The starting design is a helical minibinder of 94 residues that has no well-defined placement on its target, a DUF6140 family protein from Alistipes. All structures and binding effects described here come from computation, not measurement.

Target sequence: MATWIIKTLFDILLPDGTKISKGTGVNIVGNHINPMFTNAGREAVKEAFKRQYGVDIPSHKINSGNMK

Starting binder: SKIERLKKLVKETFDELAEELEKIGDGYATILKEAVEDSKENIISNLDNGENALNAVENAIETFEKAYHKASKNSKKIVKRLIKLLKELAKELD

A model of the two together, with the target as the first chain:
Amino acid sequence: MATWIIKTLFDILLPDGTKISKGTGVNIVGNHINPMFTNAGREAVKEAFKRQYGVDIPSHKINSGNMK
Amino acid sequence: SKIERLKKLVKETFDELAEELEKIGDGYATILKEAVEDSKENIISNLDNGENALNAVENAIETFEKAYHKASKNSKKIVKRLIKLLKELAKELD
């Protein structure tokens, strides 16, 4: 079982004006590969941001260019 | 244009590599196939948006270098080809 820390590479400005600072991270457990490279992993990242920070990042911004 | 050329190159080569992983068909090869298809879509999307493509390519290189060590012998060959292509693409984008 692997634990991943996925962090934003930039400030991400959401449509409602919320800003997510560069380097904001979430923990993802159980992935065999970097979560940003699977649909299930990206959904887990989206849910982790909701749970940990109360923000709903649009799915198209949850990608390997924006997060690592 | 350079962007359209790179998008075509990414689409064609990654589709070929994903098909090869599908033919191998073991559990990790299936995970890798999904990751290759995802990386293709990610890189193409970032090429269209003009700013994050190099980051996406570098992230993919790091990811597939780690995955290489877990892959079966036949999948290792495909992952090695993918990493080489990604490094060449990174040079084009740098």
């Amino acid at each position: 079982m692997a634990t991943w820390i996925i962090k934003t590479l930039f400030d991400i400005l959401l449509p409602d004006g919320t800003k997510i600072s560069k380097g904001t991270g979430v923990n993802i457990v159980g992935n065999h590969i970097n979560p940003m490279f699977t649909n299930a992993g990206r959904e887990a990242v989206k849910e982790a941001f909701k749970r940990q920070y109360g923000v709903d990042i649009p799915s198209h911004k949850i990608n390997s260019g924006n997060m690592k | 244009s350079k962007i359209e050329r790179l998008k075509k190159l990414v689409k064609e080569t990654f589709d070929e590599l994903a098909e090869e992983l599908e033919k191998i068909g073991d559990g990790y090869a299936t995970i890798l196939k999904e990751a290759v298809e995802d990386s293709k879509e990610n890189i193409i999307s970032n090429l269209d948006n003009g700013e994050n493509a190099l980051n996406a390519v570098e992230n993919a290189i790091e990811t597939f270098e780690k995955a290489y060590h877990k892959a079966s012998k036949n999948s290792k060959k495909i992952v090695k080809r993918l990493i080489k292509l990604l490094k060449e693409l990174a040079k084009e984008l740098d």

Every swap is made in the binder, and each variant is compared with the parent sequence, meaning the best design so far.

What does Asn59Met do in helix 3, where the asparagine has no reliably placed contacts?

Prediction: Affinity is expected to decrease. The binder still has no settled position, so contacts cannot explain the loss.

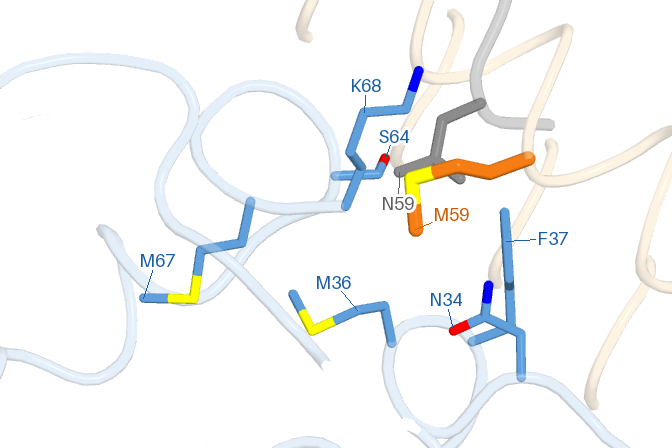
Asn59Met is shown with the old side chain in gray, the new one in orange, and target residues including Phe37, Ser64 and Met67 in blue. Dashes in these pictures mark polar contacts in a single prediction; some don't hold up in repeat predictions, and the text doesn't count them.

How does Lys70Arg fare, exchanging one positive side chain for another at a helix 3 position with no known partner?

Prediction: The score is about the same, and Lys70 stays. Where the binder sits remains uncertain.

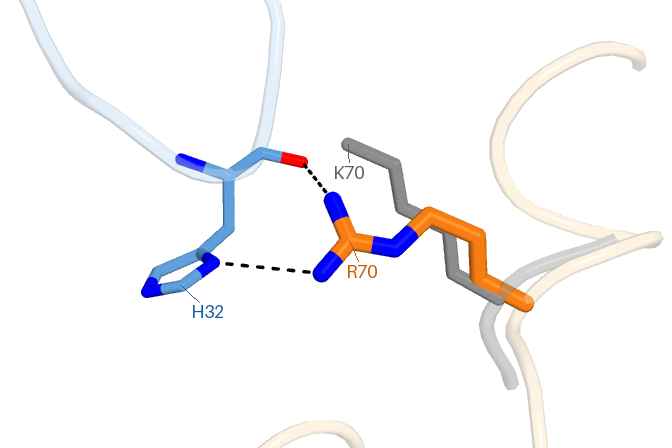
Lys70Arg appears beside target His32.

What follows from Asp38Thr, which replaces a helix 2 aspartate whose contacts are also undefined?

Prediction: This variant is predicted to bind more tightly and becomes the parent sequence. The binder now takes a definite position, with Thr38 against target Phe37. A neutral side chain probably suits this aromatic neighbor better than a carboxylate, which is costly to strip of water.

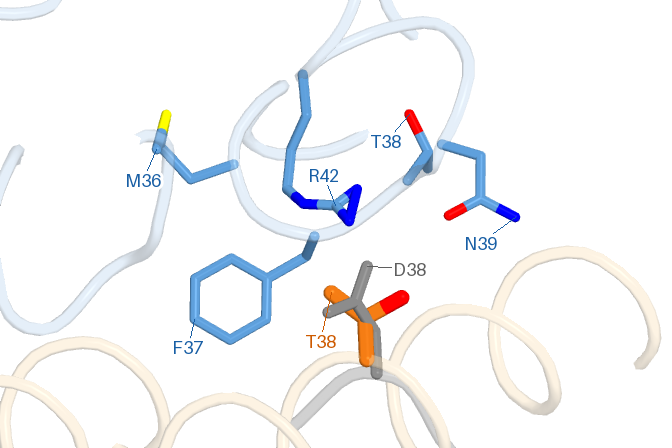
Asp38Thr is shown with target Phe37, Thr38, Asn39 and Arg42.

Binder Leu32 in helix 2 grazes target Ile33, and binder Glu51 in a loop just reaches target Phe10. What happens with Leu32Val and Glu51Gln together?

Prediction: Modelled affinity decreases sharply, and the binder loses its defined placement. Such light contacts do not explain so large a loss. Valine's weaker preference for helices might contribute, but neither swap is tested alone.

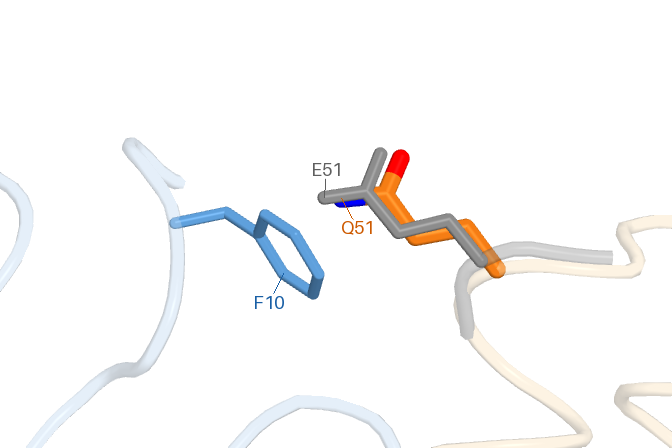
Glu51Gln appears with target Phe10.

In helix 2, binder Asn42 rests on target Asn63 and hydrogen-bonds to target Ser64, while binder Glu62 in helix 3 forms a salt bridge with target Lys68. What do Asn42Ser and Glu62Arg do?

Prediction: The pair is far inferior by the score, leaving no dependable arrangement of the complex. Serine may be too short to reach its partners, and arginine may repel the lysine. Either or both could be responsible.

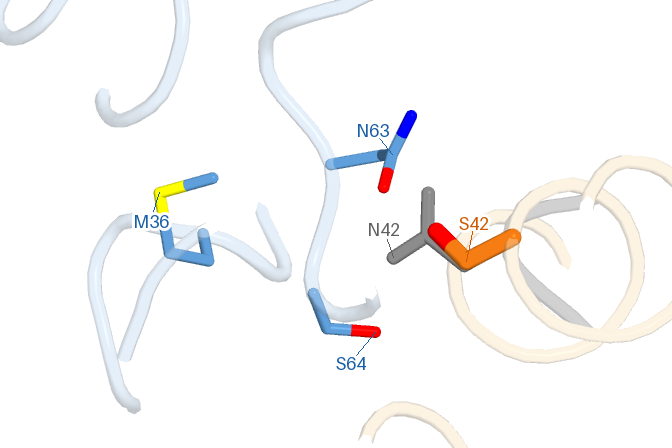
Asn42Ser is drawn with target Met36, Asn63 and Ser64.

What if Asn42Gln lengthens that same side chain by target Asn63 and Ser64, while Thr63Val replaces a helix 3 threonine lying against target Ile33, Asn34 and Phe37?

Prediction: Computed affinity is essentially unchanged, so the parent sequence stands. Gln42 keeps the old contacts and adds a hydrogen bond to the backbone of target Met36, and Val63 packs as threonine does. However, binder Glu34 loses a hydrogen bond to target Asn39, so gains and losses may cancel.

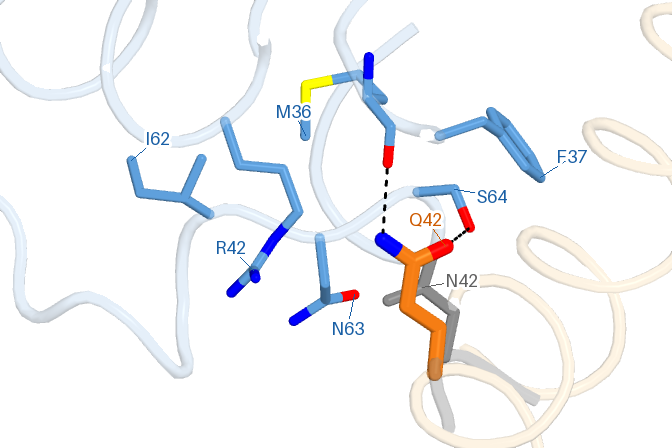
Asn42Gln is shown among target Met36, Phe37, Asn63 and Ser64.

Binder Asn55 in helix 3 leans on target Leu9 and Gly65. How does Asn55Gln fare when paired with Thr63Val?

Prediction: The variant is predicted to bind more weakly. Both new side chains keep their predecessors' partners, but binder Asn59 no longer packs against target Phe37 and Ser64, and binder Glu34 loses a hydrogen bond to target Asn39. Together the swaps may shift how the helices sit.

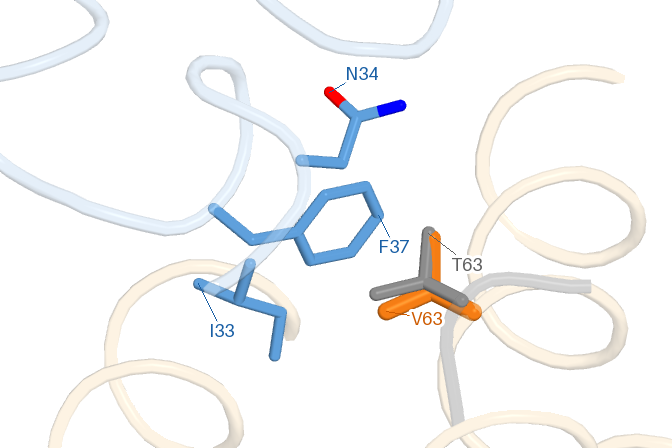
Thr63Val appears with target Ile33, Asn34 and Phe37.

Binder Glu34 in helix 2 touches target Thr38 and hydrogen-bonds to both the backbone and side chain of target Asn39. What is the effect of Glu34His?

Prediction: There is a large decrease in predicted affinity, and the binder can no longer be placed reliably. A histidine ring probably cannot reproduce the way glutamate's carboxylate accepts hydrogen bonds here.

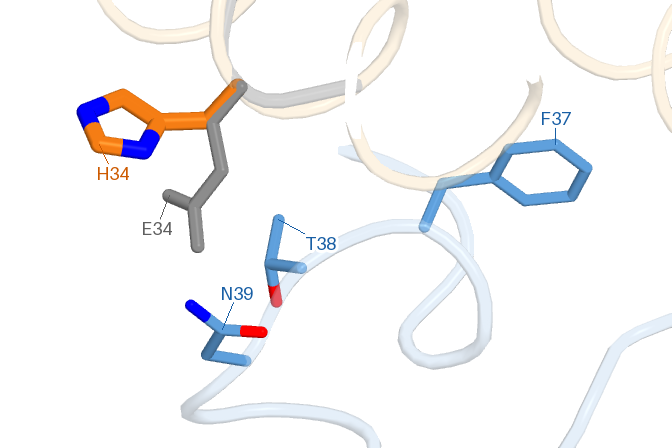
Glu34His, laid onto the earlier design's pose, is shown with target Phe37, Thr38 and Asn39.

Binder Asn42 meets target Asn63 and Ser64, whereas Asn49, farther along the binder's helix 2, has no lasting contact. What comes of Asn42Gln with Asn49Arg?

Prediction: The variant is superior by the score, and both swaps carry forward. Gln42 again adds a bond to the backbone of target Met36, and Arg49 lies against target His60. Binder Asn55 gains a hydrogen bond to the backbone of target Gly65, though binder Glu34 loses its bond to the side chain of target Asn39. Arginine's reach plausibly extends the interface, but its share of the gain is not isolated.

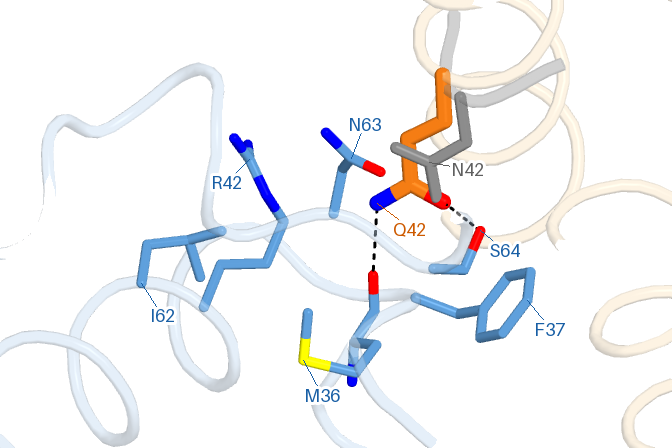
Asn42Gln is drawn near target Met36, Arg42, Asn63 and Ser64.

Binder Glu34 still touches target Thr38 and bonds to the backbone of target Asn39. What does Glu34Asn do?

Prediction: Binding is predicted to be much weaker, with no clear placement on the target. Since both histidine and asparagine fail here, the site seems to need glutamate's reach, its charge or both.

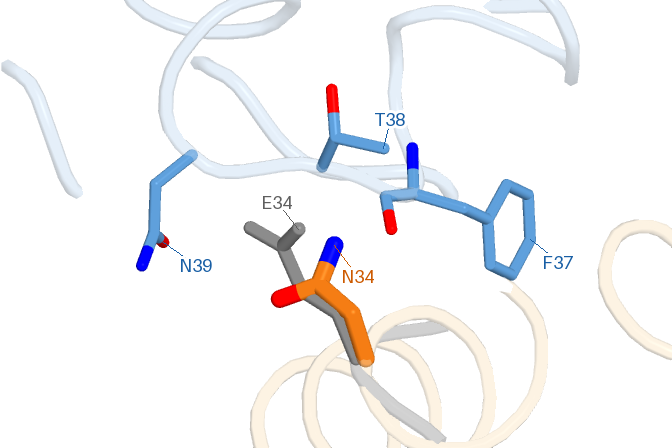
Glu34Asn is overlaid on the earlier design's pose beside target Phe37, Thr38 and Asn39.

Binder Asn55 now contacts target Leu9 and Gly65 and hydrogen-bonds to the latter's backbone. How does Asn55His compare?

Prediction: Expected affinity holds about level, and Asn55 stays. His55 rests against target Phe10 and Gly65 without the hydrogen bond, so ring packing may make up for the lost polar contact.

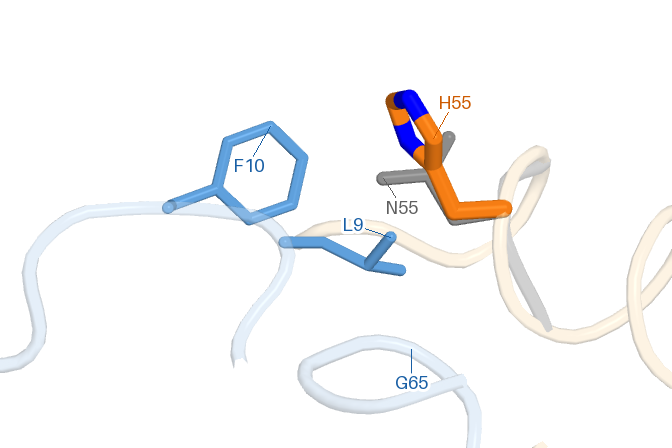
Asn55His appears with target Leu9, Phe10 and Gly65.

In helix 3, binder Ala56 brushes target Ser64 and Gly65, and binder Glu62 pairs with target Lys68. What results from Ala56Gln plus Glu62Gln?

Prediction: By the score, this variant is far inferior. Gln56 hydrogen-bonds to target Ser64 and Gly65, and Gln62 has a hydrogen bond to target Lys68 in place of the salt bridge. Binder Asn59 loses its packing against target Phe37 and its bond to the backbone of target Met67. Crowding at position 56, lost charge at 62, or both may outweigh the new bonds.

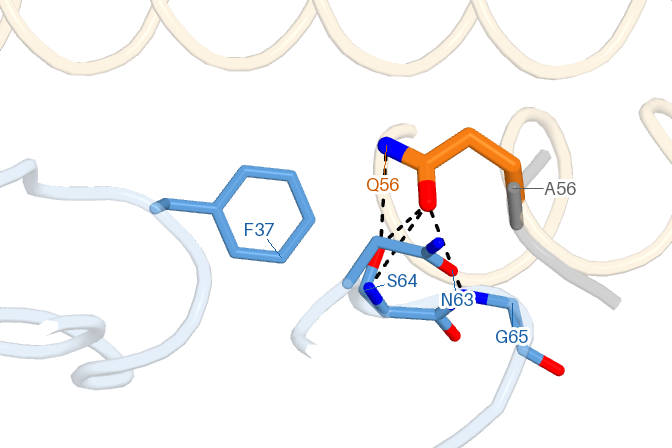
Ala56Gln is shown with target Phe37, Asn63, Ser64 and Gly65.

Binder Arg49 touches target His60, while binder Asn52, in a loop, sits against target Phe10 and Gly65 and hydrogen-bonds to target Asn66. What do Arg49Thr and Asn52His bring?

Prediction: Modelled affinity decreases. Thr49 has no stable partner, and His52 keeps the packing but not the hydrogen bond. Binder Asn55 also loses its bond to the backbone of target Gly65, perhaps because the bulkier histidine disturbs the local fit.

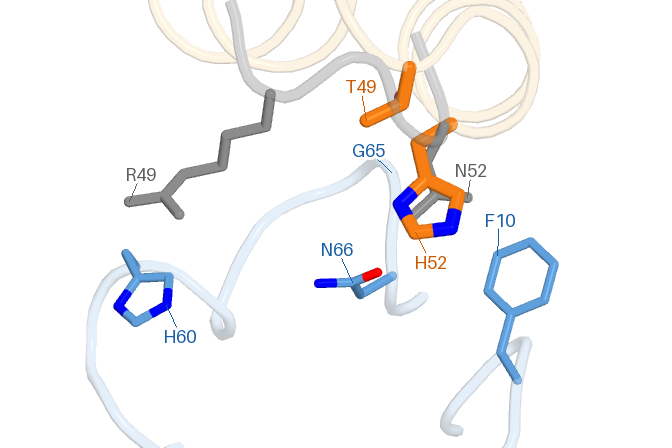
Asn52His and Arg49Thr are drawn with target Phe10, His60, Gly65 and Asn66.

Starting from those same contacts, what about Arg49Tyr with Asn52Thr?

Prediction: The score scarcely moves, and the parent sequence is retained. Tyr49 finds no regular partner, and Thr52 touches only target Phe10. The contacts do not explain this tolerance, which suggests that the links to target His60 and Asn66 are not essential.

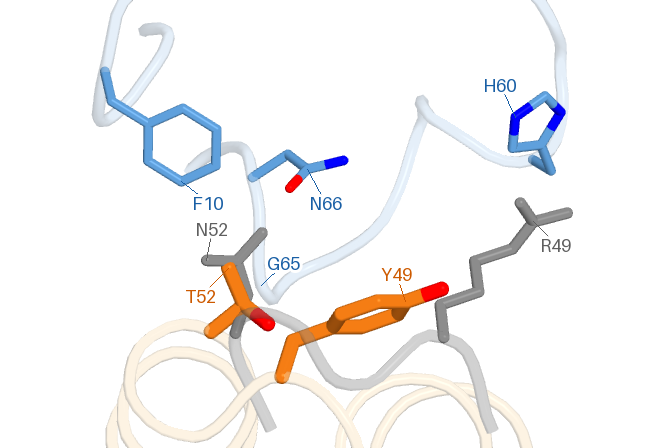
Asn52Thr and Arg49Tyr are drawn with target Phe10, His60, Gly65 and Asn66.

What happens when Leu32Tyr replaces the helix 2 leucine that skims target Ile33?

Prediction: The variant is predicted to bind more weakly. Tyr32 makes the same faint contact, while binder Lys70 loses a hydrogen bond to the backbone of target His32. Leucine may matter more for supporting the binder's helices than for touching the target.

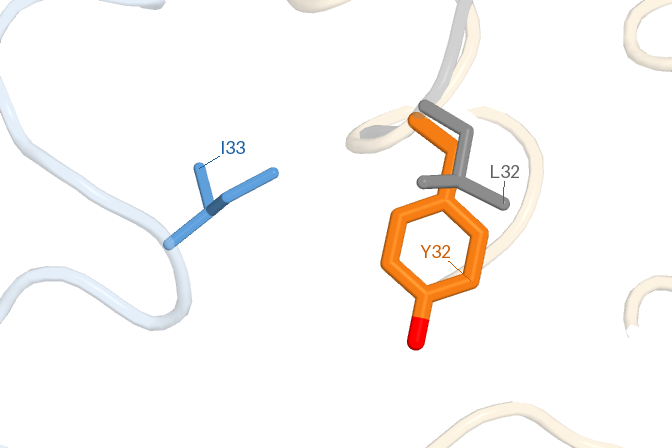
Leu32Tyr appears beside target Ile33.

Binder Thr38 lies against target Phe37. How does Thr38Asn fare?

Prediction: Computed affinity increases, making this the parent sequence. Asn38 packs against target Phe37 and Thr38 and hydrogen-bonds to target Asn39 and Arg42, and binder Glu34 regains its bond to the side chain of target Asn39. The amide can both donate and accept hydrogen bonds, which likely serves these polar neighbors without the original aspartate's charge.

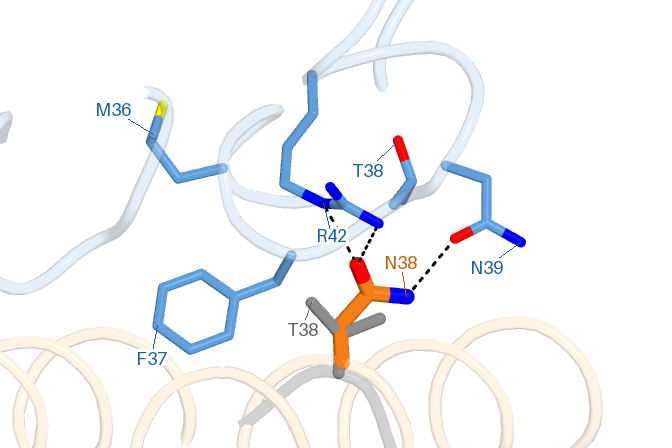
Thr38Asn is shown with target Phe37, Thr38, Asn39 and Arg42.

Binder Asn59 nestles against target Phe37, Ser64 and Lys68 and bonds to the backbones of target Ser64 and Met67, while binder Lys70 lightly touches target His32. What do Asn59Phe and Lys70Arg do together?

Prediction: The pair is inferior by the score. Phe59 adds packing with target Asn34 and Met36 but gives up the backbone bonds, and Arg70 rests on and hydrogen-bonds to target His32. Binder Ala56 gains packing against target Ser64, while binder Ile31 loses it against target His32. The lost backbone bonds are a plausible cause, since Asn59Met is also unfavorable and Lys70Arg alone is neutral, although both of those results come from a design with no settled placement.

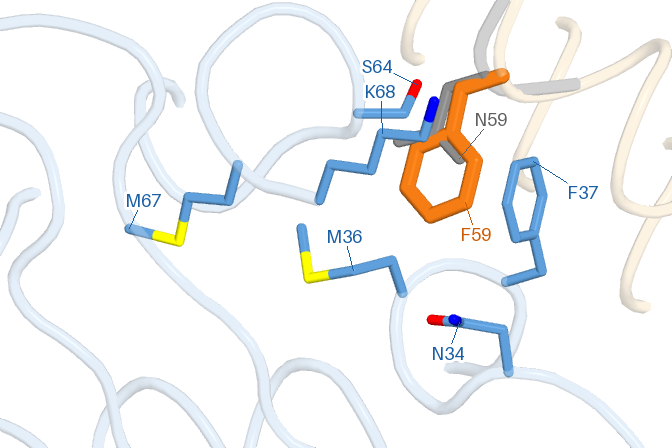
Asn59Phe is shown among target Asn34, Met36, Phe37, Ser64, Met67 and Lys68.

The best design overall carries Asp38Asn, Asn42Gln and Asn49Arg, and it is predicted to bind far more tightly than the start, through a well-defined interface.

Final binder: SKIERLKKLVKETFDELAEELEKIGDGYATILKEAVENSKEQIISNLDRGENALNAVENAIETFEKAYHKASKNSKKIVKRLIKLLKELAKELD

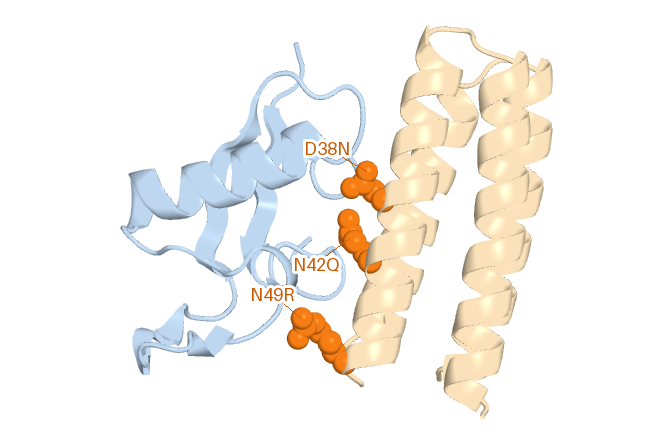
The final complex shows the target in pale blue and the binder in pale orange, with side chains that differ from the start as orange spheres.

The predictions favor a binder that surrounds target Phe37 with modest side chains and hydrogen-bonds to the nearby loops. On the binder, Asn38, Ser39, Asn59, Ala60 and Thr63 meet that ring, while Ile31 covers target His32 and Ile33. Helix 2 does best with glutamate at 34 for target Asn39, a neutral amide at 38 for target Asn39 and Arg42, and an amide at 42 for target Ser64. Helix 3 does best with asparagine at 59 for the target's backbone and, judging from paired swaps, a small residue at 56 and a negative charge at 62 facing target Lys68. Binder positions 49, 52 and 55 accept some alternatives.

In the binder, the predictions argue against replacing Glu34 or Leu32, putting aspartate at 38, or trading the backbone hydrogen bonds of Asn59 for hydrophobic bulk.